Designing a minibinder against a Sphingomonadales monooxygenase

A proline stands at the head of a helix whose exposed face is rich in glycine and alanine. This patch belongs to an antibiotic biosynthesis monooxygenase from Sphingomonadales, possibly shown here as a single domain, and it is the site for a 72-residue minibinder. All structures and outcomes below come from computation, and none has been measured.

Target: MAKIVISAQIDLDPAKRDEALRTAQPWIDGALSQPGCIHYDWSADLNNPSRVNVFEEWESEESLAAHFAGPQYAGMLGHIGQSGLIGAVSRKYRVDAEGPVYGDDGKPTEKFG

Starting binder: DEDEKEKRIRFFIKMFRQYIKRVREILSTDSDLSPEERETRKEAAELAEKEIKFYEEEIEKRRKEEEEEEEQ

The two are predicted to dock like this:
């Protein structure tokens, strides 16, 4: 099964963004505890006071589908909706290859393998 | 302004209604869900219903405030 990576950008009212992230922790912890969740990172953008950057990694489409139909997703969706949501964009990627950026010699490489 | 706030409230109600519809379709059509998986879908739908109720109460509150202002 192929991993799924999600990159999203959420804009919130800048007066509410920091508190919204601070109080989102129970939903984040819940998502991290779900089967197949590898990464679930919500972070404040230092250069844009409205912006939340989201990175997720899931073991499979099945684990992501369970998340979307689960209480942690529904709860977070409600939380950001009540936190001055201005807009959001997101993309998902199906992973066909992965590997370290730095080889054993400490040099960066664009190659997989 | 107040018209834009009402549009956002109605947008969220519609979005959560569509979400609940999707979750209930999963519950009715996916025969492979375990009892635990069924419970998590039910919990998701319940959270979405609470969100709809919150926004419906916001619309009703705004309607009452408008009526009180018109009576003054």
């Amino acid at each position: 099964m192929a991993k799924i990576v999600i990159s999203a950008q959420i804009d919130l009212d800048p007066a509410k963004r920091d508190e919204a992230l601070r109080t989102a922790q129970p939903w984040i912890d819940g998502a991290l505890s779900q089967p197949g969740c590898i990464h679930y990172d919500w972070s404040a953008d230092l250069n844009n006071p409205s912006r939340v950057n989201v990175f997720e990694e899931w073991e499979s489409e099945e684990s992501l589908a369970a998340h979307f139909a689960g209480p942690q997703y529904a709860g977070m969706l409600g939380h950001i909706g009540q936190s001055g949501l201005i807009g959001a964009v997101s993309r998902k990627y199906r992973v066909d290859a992965e590997g370290p950026v730095y080889g054993d010699d400490g040099k960066p490489t664009e190659k997989f393998g | 302004d107040e018209d834009e706030k009402e549009k956002r409230i109605r947008f969220f109600i519609k979005m959560f209604r569509q979400y609940i519809k999707r979750v209930r379709e999963i519950l009715s059509t996916d025969s492979d869900l375990s009892p635990e998986e069924r419970e998590t879908r039910k919990e998701a739908a319940e959270l979405a219903e609470k969100e709809i109720k919150f926004y419906e109460e916001e619309i009703e509150k705004r309607r009452k405030e408008e009526e009180e202002e018109e009576e003054q």

Initially, the binder's helix 1 runs along target residues from Phe68 to Leu85, while helix 2 reaches from Ala66 to Gln82 and also meets Trp27. Each candidate carries several replacements in the binder and is compared with the parent, the best design so far.

Candidate 1. Q: What do p.Arg8Lys, p.Tyr19Arg, p.Arg41Met and p.Glu51Lys do to the starting binder? A: They are predicted to diminish binding sharply, and no reliable pose emerges. In the parent, Tyr19 hydrogen-bonds to the target's Phe68 backbone and rests on Tyr73 and Ala74, while Glu51 hydrogen-bonds to Gln82. Flexible, positive side chains may suit neither spot, although the blame cannot be divided.

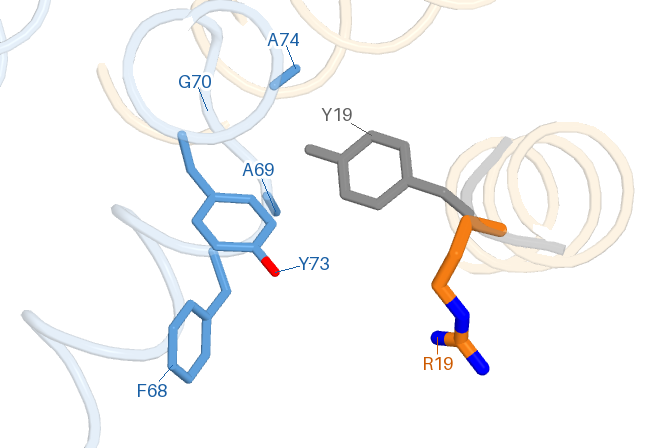
p.Tyr19Arg overlaid on the parent's pose near Phe68, Tyr73 and Ala74, with the old side chain gray, the new one orange and target residues blue. Throughout, dashed lines are the polar contacts of just the one model drawn; the discussion ignores those that don't recur across predictions.

Candidate 2. Q: How do p.Ser34Thr, in the loop, and p.Arg41Tyr and p.Ala44Gly, in helix 2, fare? A: Predicted binding falls steeply, leaving the pose uncertain. The parent's Ser34 has no lasting target contact, but Arg41 lies against the target's Ala66 and Ala69, and Ala44 against Gly70. Glycine removes that methyl group and may loosen the helix.

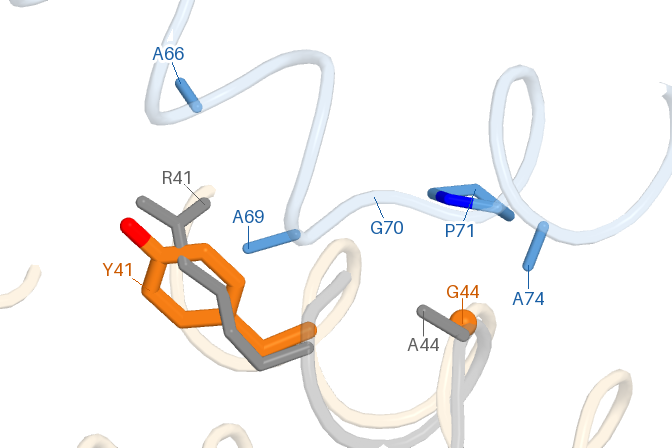
p.Ala44Gly and p.Arg41Tyr beside target Ala66, Ala69 and Gly70.

Candidate 3. Q: What follows from p.Arg17Lys and p.Arg22Trp in helix 1, with p.Thr40Ser in helix 2? A: The set is predicted to boost binding and becomes the parent. Arg22 had no stable contact, whereas Trp22 settles against the target's Phe68 and Ala69. Position 17 stays out of the interface, and position 40 still only grazes Ala69, Gly70 and Pro71. The indole's added nonpolar contact is the likeliest explanation, though it is not tested alone.

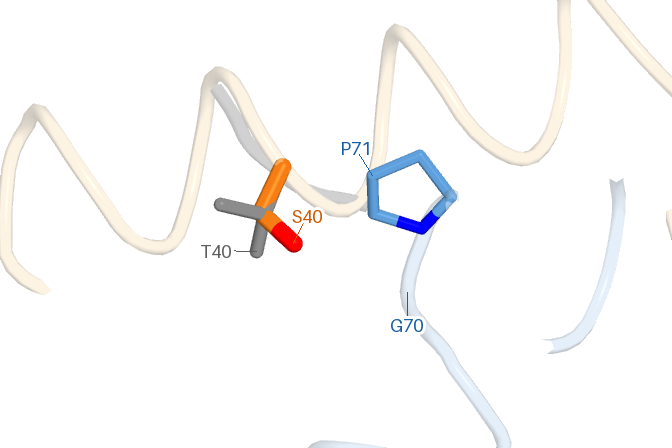
p.Thr40Ser next to target Gly70 and Pro71.

Candidate 4. Q: What happens when helix 2 takes p.Arg41Tyr, p.Leu47Ala, p.Phe54Met and p.Tyr55Phe? A: A large loss of binding is predicted, with no dependable pose. The parent's Leu47 reaches the target's Trp27 and Pro71, Phe54 lies on Gln82, and Tyr55 hydrogen-bonds to the Gly81 backbone. Shrinking the leucine and giving up the ring at 54 could leave this shallow surface poorly covered.

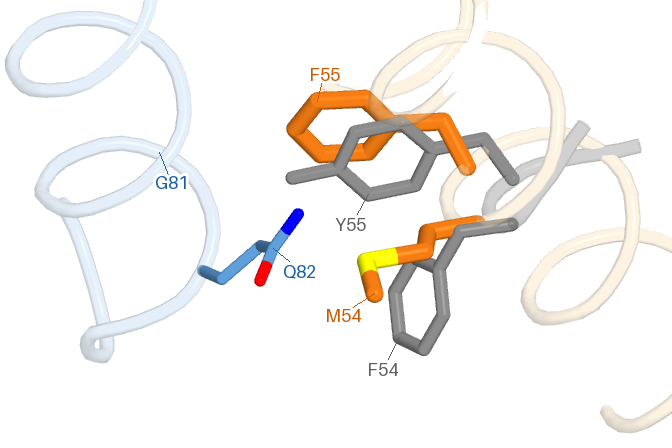
p.Tyr55Phe and p.Phe54Met by target Gly81 and Gln82.

Candidate 5. Q: What is the effect of p.Phe12Leu, p.Leu47Val, p.Phe54Tyr and p.Tyr55Phe? A: Together they boost predicted binding, and all are carried into the new parent. Leu12 keeps the target's Gly81 but loses Leu85. Val47 sits on Ala74 instead of Trp27 and Pro71, and Tyr54 maintains the contact with Gln82. Phe55 trades a backbone hydrogen bond for packing against Gly81 and Gln82. The helices may fit more snugly, but no single replacement can be credited.

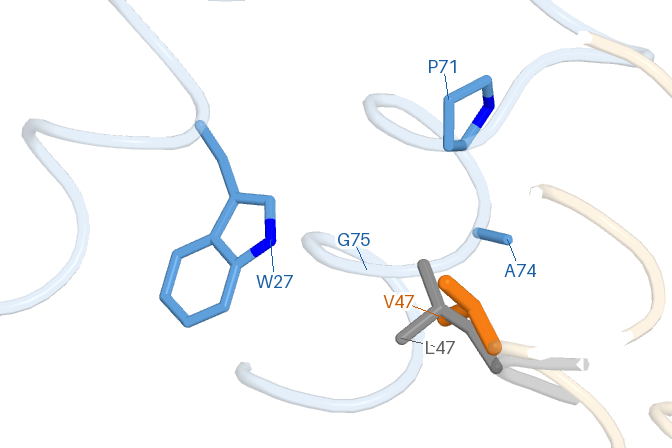
p.Leu47Val among target Trp27, Pro71 and Ala74.

Candidate 6. Q: How does this parent respond to p.Asp32Ser, p.Arg41Tyr and p.Ala44Gly? A: The changes are predicted to diminish binding. Loop position 32 has no persistent contact either way, and Tyr41 covers the target's Ala66 and Ala69 as arginine did. Gly44 merely brushes the area around Gly70, where alanine packed. The binder's Tyr19 gains packing on Phe68 and Ala69 and a hydrogen bond to the Ala69 backbone, apparently without offsetting the cost.

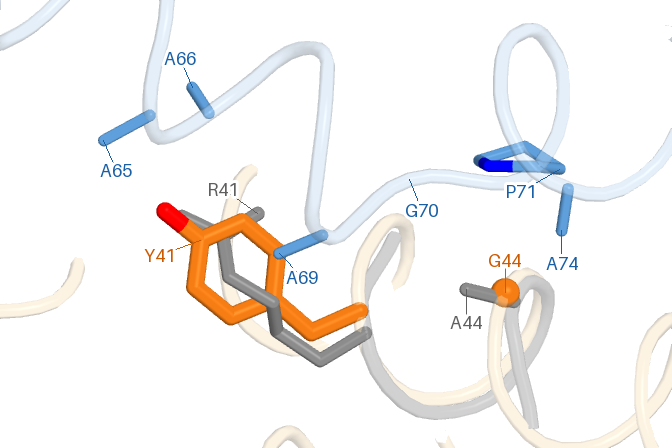
p.Ala44Gly and p.Arg41Tyr facing target Ala66, Ala69, Gly70 and Pro71.

Candidate 7. Q: What comes of p.Phe16Arg, p.Glu43Ser and p.Tyr54Lys? A: Modelled binding drops heavily, and the binder cannot be placed with confidence. The parent's Phe16 covers the target's Leu77 and Gly78, Glu43 leans on Pro71, and Tyr54 on Gln82. Glycine leaves room for a flat ring to approach the backbone, so a charged chain at 16 is plausibly a poor substitute.

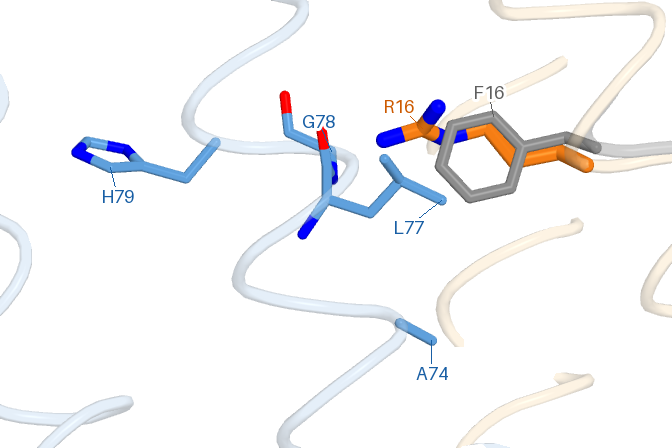
p.Phe16Arg overlaid on the parent's pose near target Leu77 and Gly78.

Candidate 8. Q: Where do p.Arg8Asp, p.Leu12Tyr, p.Tyr19Asp and p.Val47Leu lead? A: They are predicted to diminish binding greatly, and no convincing pose remains. In the parent, Arg8 now packs against the target's Ile86, Leu12 against Gly81 and Val47 against Ala74. Aspartate at 19 is a likely liability, being too short to span Tyr73 and Ala74 and lacking a donor for the Phe68 backbone.

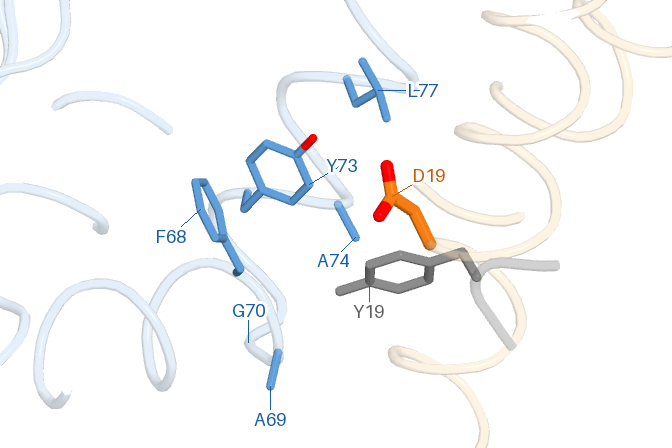
p.Tyr19Asp near target Phe68, Tyr73 and Ala74.

Candidate 9. Q: How do p.Arg8Trp, p.Phe16Lys, p.Val47Ile and p.Glu51Asp compare with the parent? A: Predicted binding is diminished. Trp8 adds packing and a backbone hydrogen bond at the target's Leu85, and Ile47 adds Pro71. However, Lys16 scarcely reaches Leu77 and Gly78, and Asp51 keeps the Gln82 hydrogen bond but leaves Gly78. The binder's Leu12, Met15 and Arg41 also lose Gly81, Leu77 and Ala66, respectively. Gains at the edges seem unable to repay a looser center.

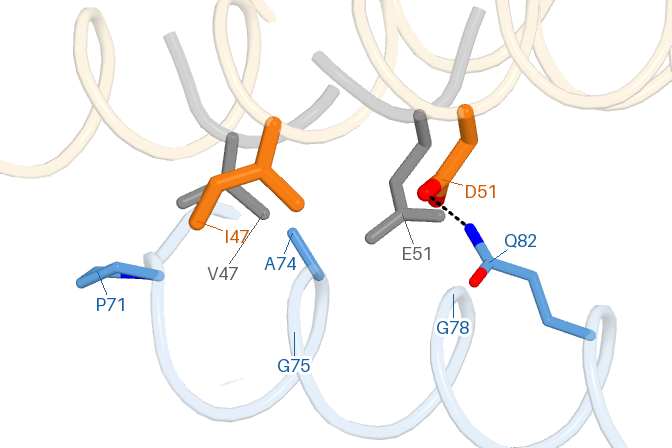
p.Val47Ile and p.Glu51Asp along target Pro71, Ala74, Gly78 and Gln82.

Candidate 10. Q: What results from p.Leu12Ala, p.Ser40Ile, p.Ala44Val and p.Val47Gln? A: The prediction is for much weaker binding, without a settled pose. The parent's Ser40 and Ala44 lie near the target's Gly70, where branched side chains could crowd the backbone. Alanine at 12 may also fall short of Gly81, and glutamine brings a polar group to the contact with Ala74.

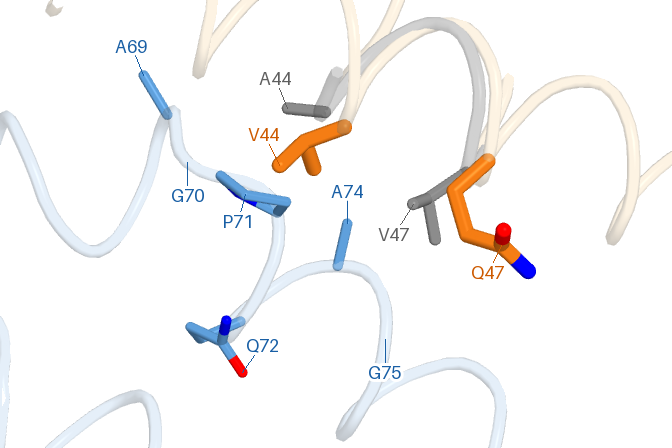
p.Ala44Val and p.Val47Gln overlaid on the parent's pose by target Gly70, Pro71 and Ala74.

Candidate 11. Q: What about p.Phe16Ile, p.Val23Thr and p.Ile26Val in helix 1, plus p.Glu51Leu? A: These are expected to diminish binding severely, and the pose is unresolved. The parent's Val23 and Ile26 only skim the target's Ala69. More direct losses are probably the flat ring over Leu77 and Gly78 and the hydrogen bond to Gln82, which leucine's side chain cannot form.

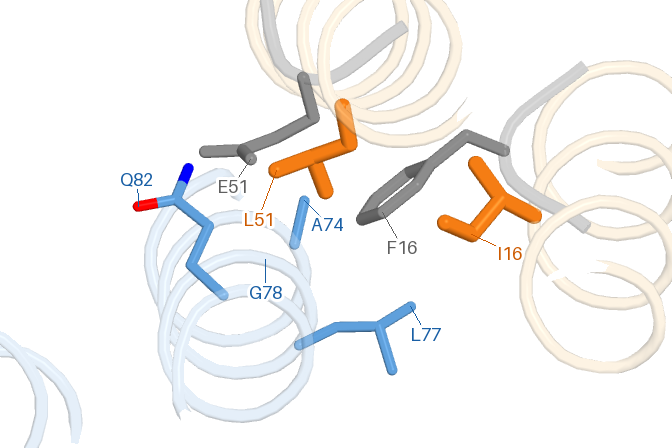
p.Glu51Leu and p.Phe16Ile beside target Leu77, Gly78 and Gln82.

Candidate 12. Q: What does p.Tyr19Phe do alongside p.Arg41Tyr and p.Ala44Gly? A: The trio is predicted to diminish binding by a wide margin. Phe19 loses the hydrogen bond to the target's Phe68 and the packing on Tyr73, resting on Ala69 and Ala74. Tyr41 and Gly44 behave as in candidate 6. The binder's Met15 leaves Leu77, although Leu12 gains it, Phe16 gains Ala74, and Arg8 bonds to the Leu85 backbone. The steeper fall than in candidate 6 suggests that the hydroxyl matters, though the two also differ at position 32.

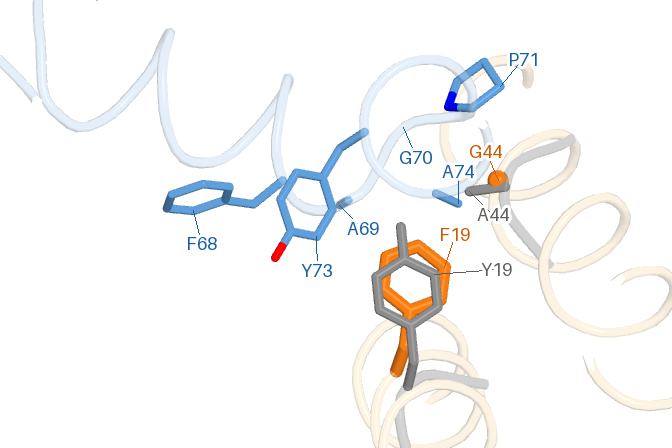
p.Tyr19Phe and p.Ala44Gly near target Phe68, Ala69, Gly70 and Ala74.

Candidate 13. Q: How do p.Arg8Ile, p.Leu12Tyr and p.Arg41Ser turn out? A: Predicted binding is essentially unchanged, so the parent stays. Ile8 packs on the target's Leu85 as well as Ile86. Tyr12 extends its packing to Leu77 and Leu85 and hydrogen-bonds to the backbones of Leu77 and Gly81. Ser41 exchanges packing on Ala66 and Ala69 for a bond to the Ala69 backbone. The contacts do not explain why this richer network brings no gain.

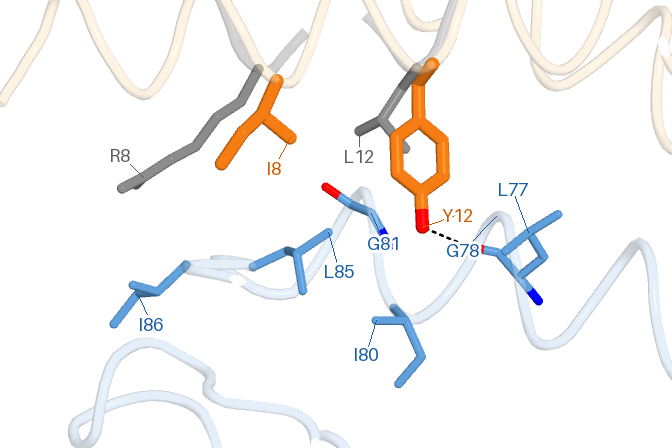
p.Leu12Tyr and p.Arg8Ile by target Leu77, Gly81, Leu85 and Ile86.

Candidate 14. Q: What is the outcome of p.Phe16Tyr, p.Arg41Met and p.Tyr54Gln? A: Computed binding declines markedly, and no trustworthy pose is found. Tyrosine keeps a ring at 16, but its hydroxyl may lack room or a partner near the target's Leu77 and Gly78. The side chains that packed on Ala66, Ala69 and Gln82 change too, so the cause remains open.

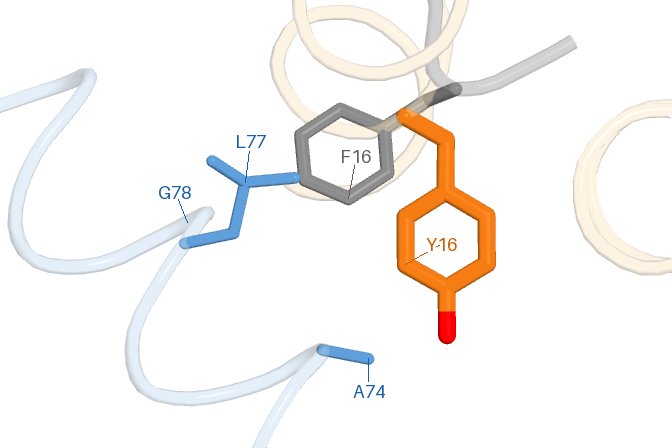
p.Phe16Tyr facing target Ala74, Leu77 and Gly78.

Candidate 15. Q: What do p.Phe16Asn, p.Ser40Arg, p.Glu51Ile and p.Phe55Lys bring? A: They are predicted to diminish binding drastically, leaving no clear pose. The rings covering the target's Leu77, Gly78 and Gly81 give way to polar side chains, while Gln82's hydrogen-bond partner becomes nonpolar. This reversal probably mismatches the surface, and arginine adds bulk near Gly70.

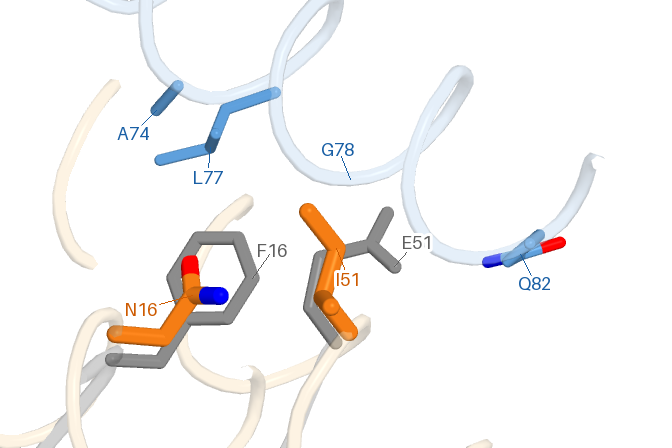
p.Phe16Asn and p.Glu51Ile overlaid on the parent's pose near target Leu77, Gly78 and Gln82.

Candidate 16. Q: How does the binder fare with p.Arg8Lys, p.Leu12Met, p.Tyr19Ile and p.Ala44Leu? A: Binding is predicted to be far weaker, and the placement is unreliable. The replacements facing the target's Ile86 and Gly81 are chemically mild. Isoleucine, however, cannot reproduce Tyr19's bond to Phe68, and leucine may be too large for alanine's space against Gly70.

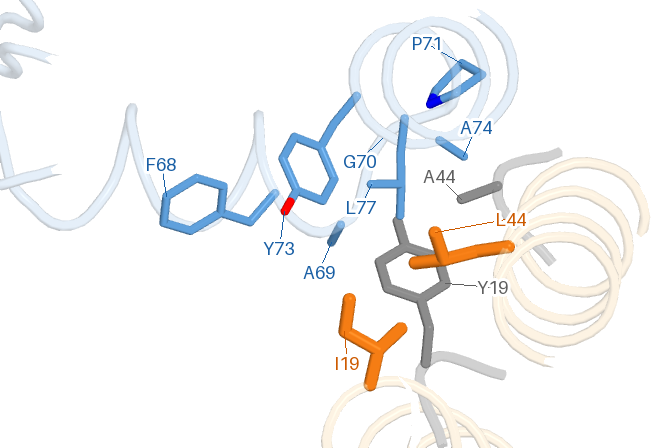
p.Tyr19Ile and p.Ala44Leu beside target Phe68, Gly70, Tyr73 and Ala74.

Candidate 17. Q: What follows from p.Phe16Arg, p.Tyr19Leu, p.Ser40Leu and p.Arg41Leu? A: Predicted binding is greatly diminished, with no credible pose. Helix 1 gives up the rings that lie along the target's Tyr73, Ala74, Leu77 and Gly78. Leucines near Ala66 and Ala69 add nonpolar surface, but seemingly cannot stand in for that shape and the Phe68 hydrogen bond.

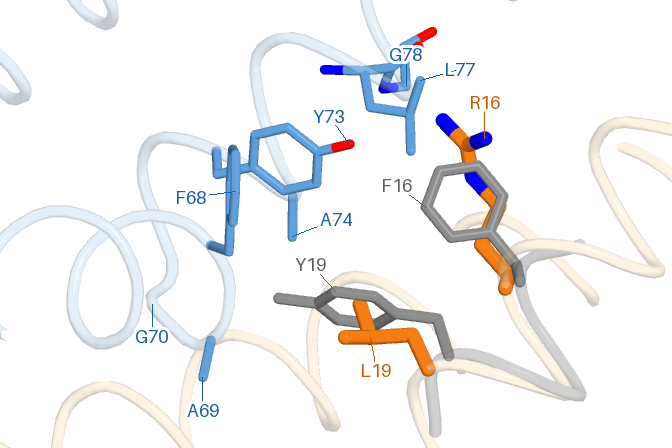
p.Tyr19Leu and p.Phe16Arg overlaid on the parent's pose along target Phe68, Tyr73, Ala74 and Leu77.

Candidate 18. Q: What is the effect of p.Tyr19Met, p.Trp22Phe and p.Tyr54Gln? A: This combination is predicted to diminish binding. Met19 preserves packing on the target's Tyr73 and Ala74 but not the hydrogen bond to Phe68. Phe22 loses Phe68 and hardly meets Ala69, while Gln54 hydrogen-bonds to Gln82 instead of packing on it. The binder's Phe16 gains Ala74 and Val23 gains Ala69, yet letting go of Phe68 may cost more.

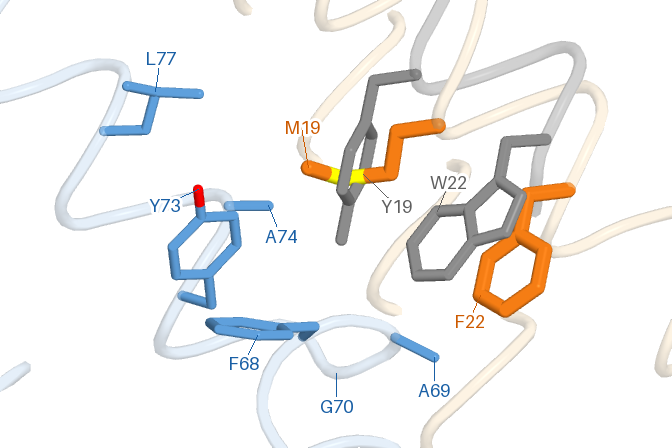
p.Tyr19Met and p.Trp22Phe near target Phe68, Ala69, Tyr73 and Ala74.

Candidate 19. Q: What comes of p.Tyr19His, p.Ile26His and p.Glu51Ala? A: A major loss of binding is predicted, and no firm pose emerges. Histidine can donate a hydrogen bond, but at 19 it is probably too short to reach the target's Phe68 backbone. Position 26 had only a glancing contact with Ala69, whereas alanine at 51 removes the group that bonded to Gln82.

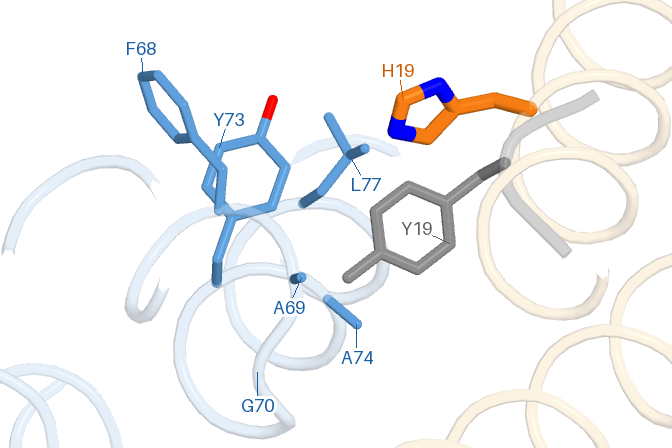
p.Tyr19His overlaid on the parent's pose by target Phe68, Tyr73 and Ala74.

The best design overall is candidate 5, which includes the replacements of candidate 3. It is predicted to bind better than the starting binder, and its interface is modelled with confidence.

Final binder: DEDEKEKRIRFLIKMFKQYIKWVREILSTDSDLSPEERESRKEAAEVAEKEIKYFEEEIEKRRKEEEEEEEQ

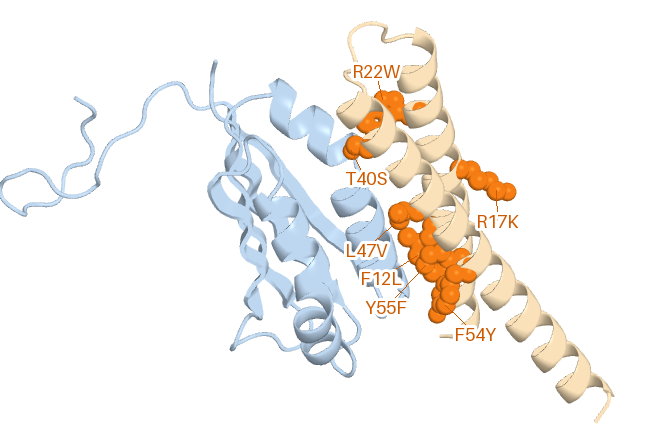
The whole final complex, with the target pale blue, the binder pale orange and side chains that differ from the start as orange spheres.

The predictions favor a binder that covers this target's small residues closely and hydrogen-bonds to its exposed backbone, although grouped replacements make each preference an inference. On helix 1, they favor Tyr19, which bonds to the target's Phe68 and packs on Tyr73 and Ala74, and Phe16, which joins Met15 on Leu77 and covers Gly78. Every candidate that alters 16 or 19 fares worse. Trp22 supplies a large ring for Phe68 and Ala69. Positions 8, 12 and 41 appear more flexible, since isoleucine, tyrosine and serine together match the parent.

On helix 2, the predictions favor a small residue at 40, alanine at 44 against the target's Gly70, and a compact nonpolar Val47 on Ala74, with Glu43 resting on Pro71. Glu51 offers both the length to lie on Gly78 and an acceptor for Gln82, and aromatic rings at 54 and 55 cover Gln82 and Gly81. The predictions argue against charges in place of the interface rings, bulk at 40 or 44, glycine at 44, loss of Tyr19's hydroxyl or Glu51's carboxylate, and extra edge contacts gained at the expense of the center.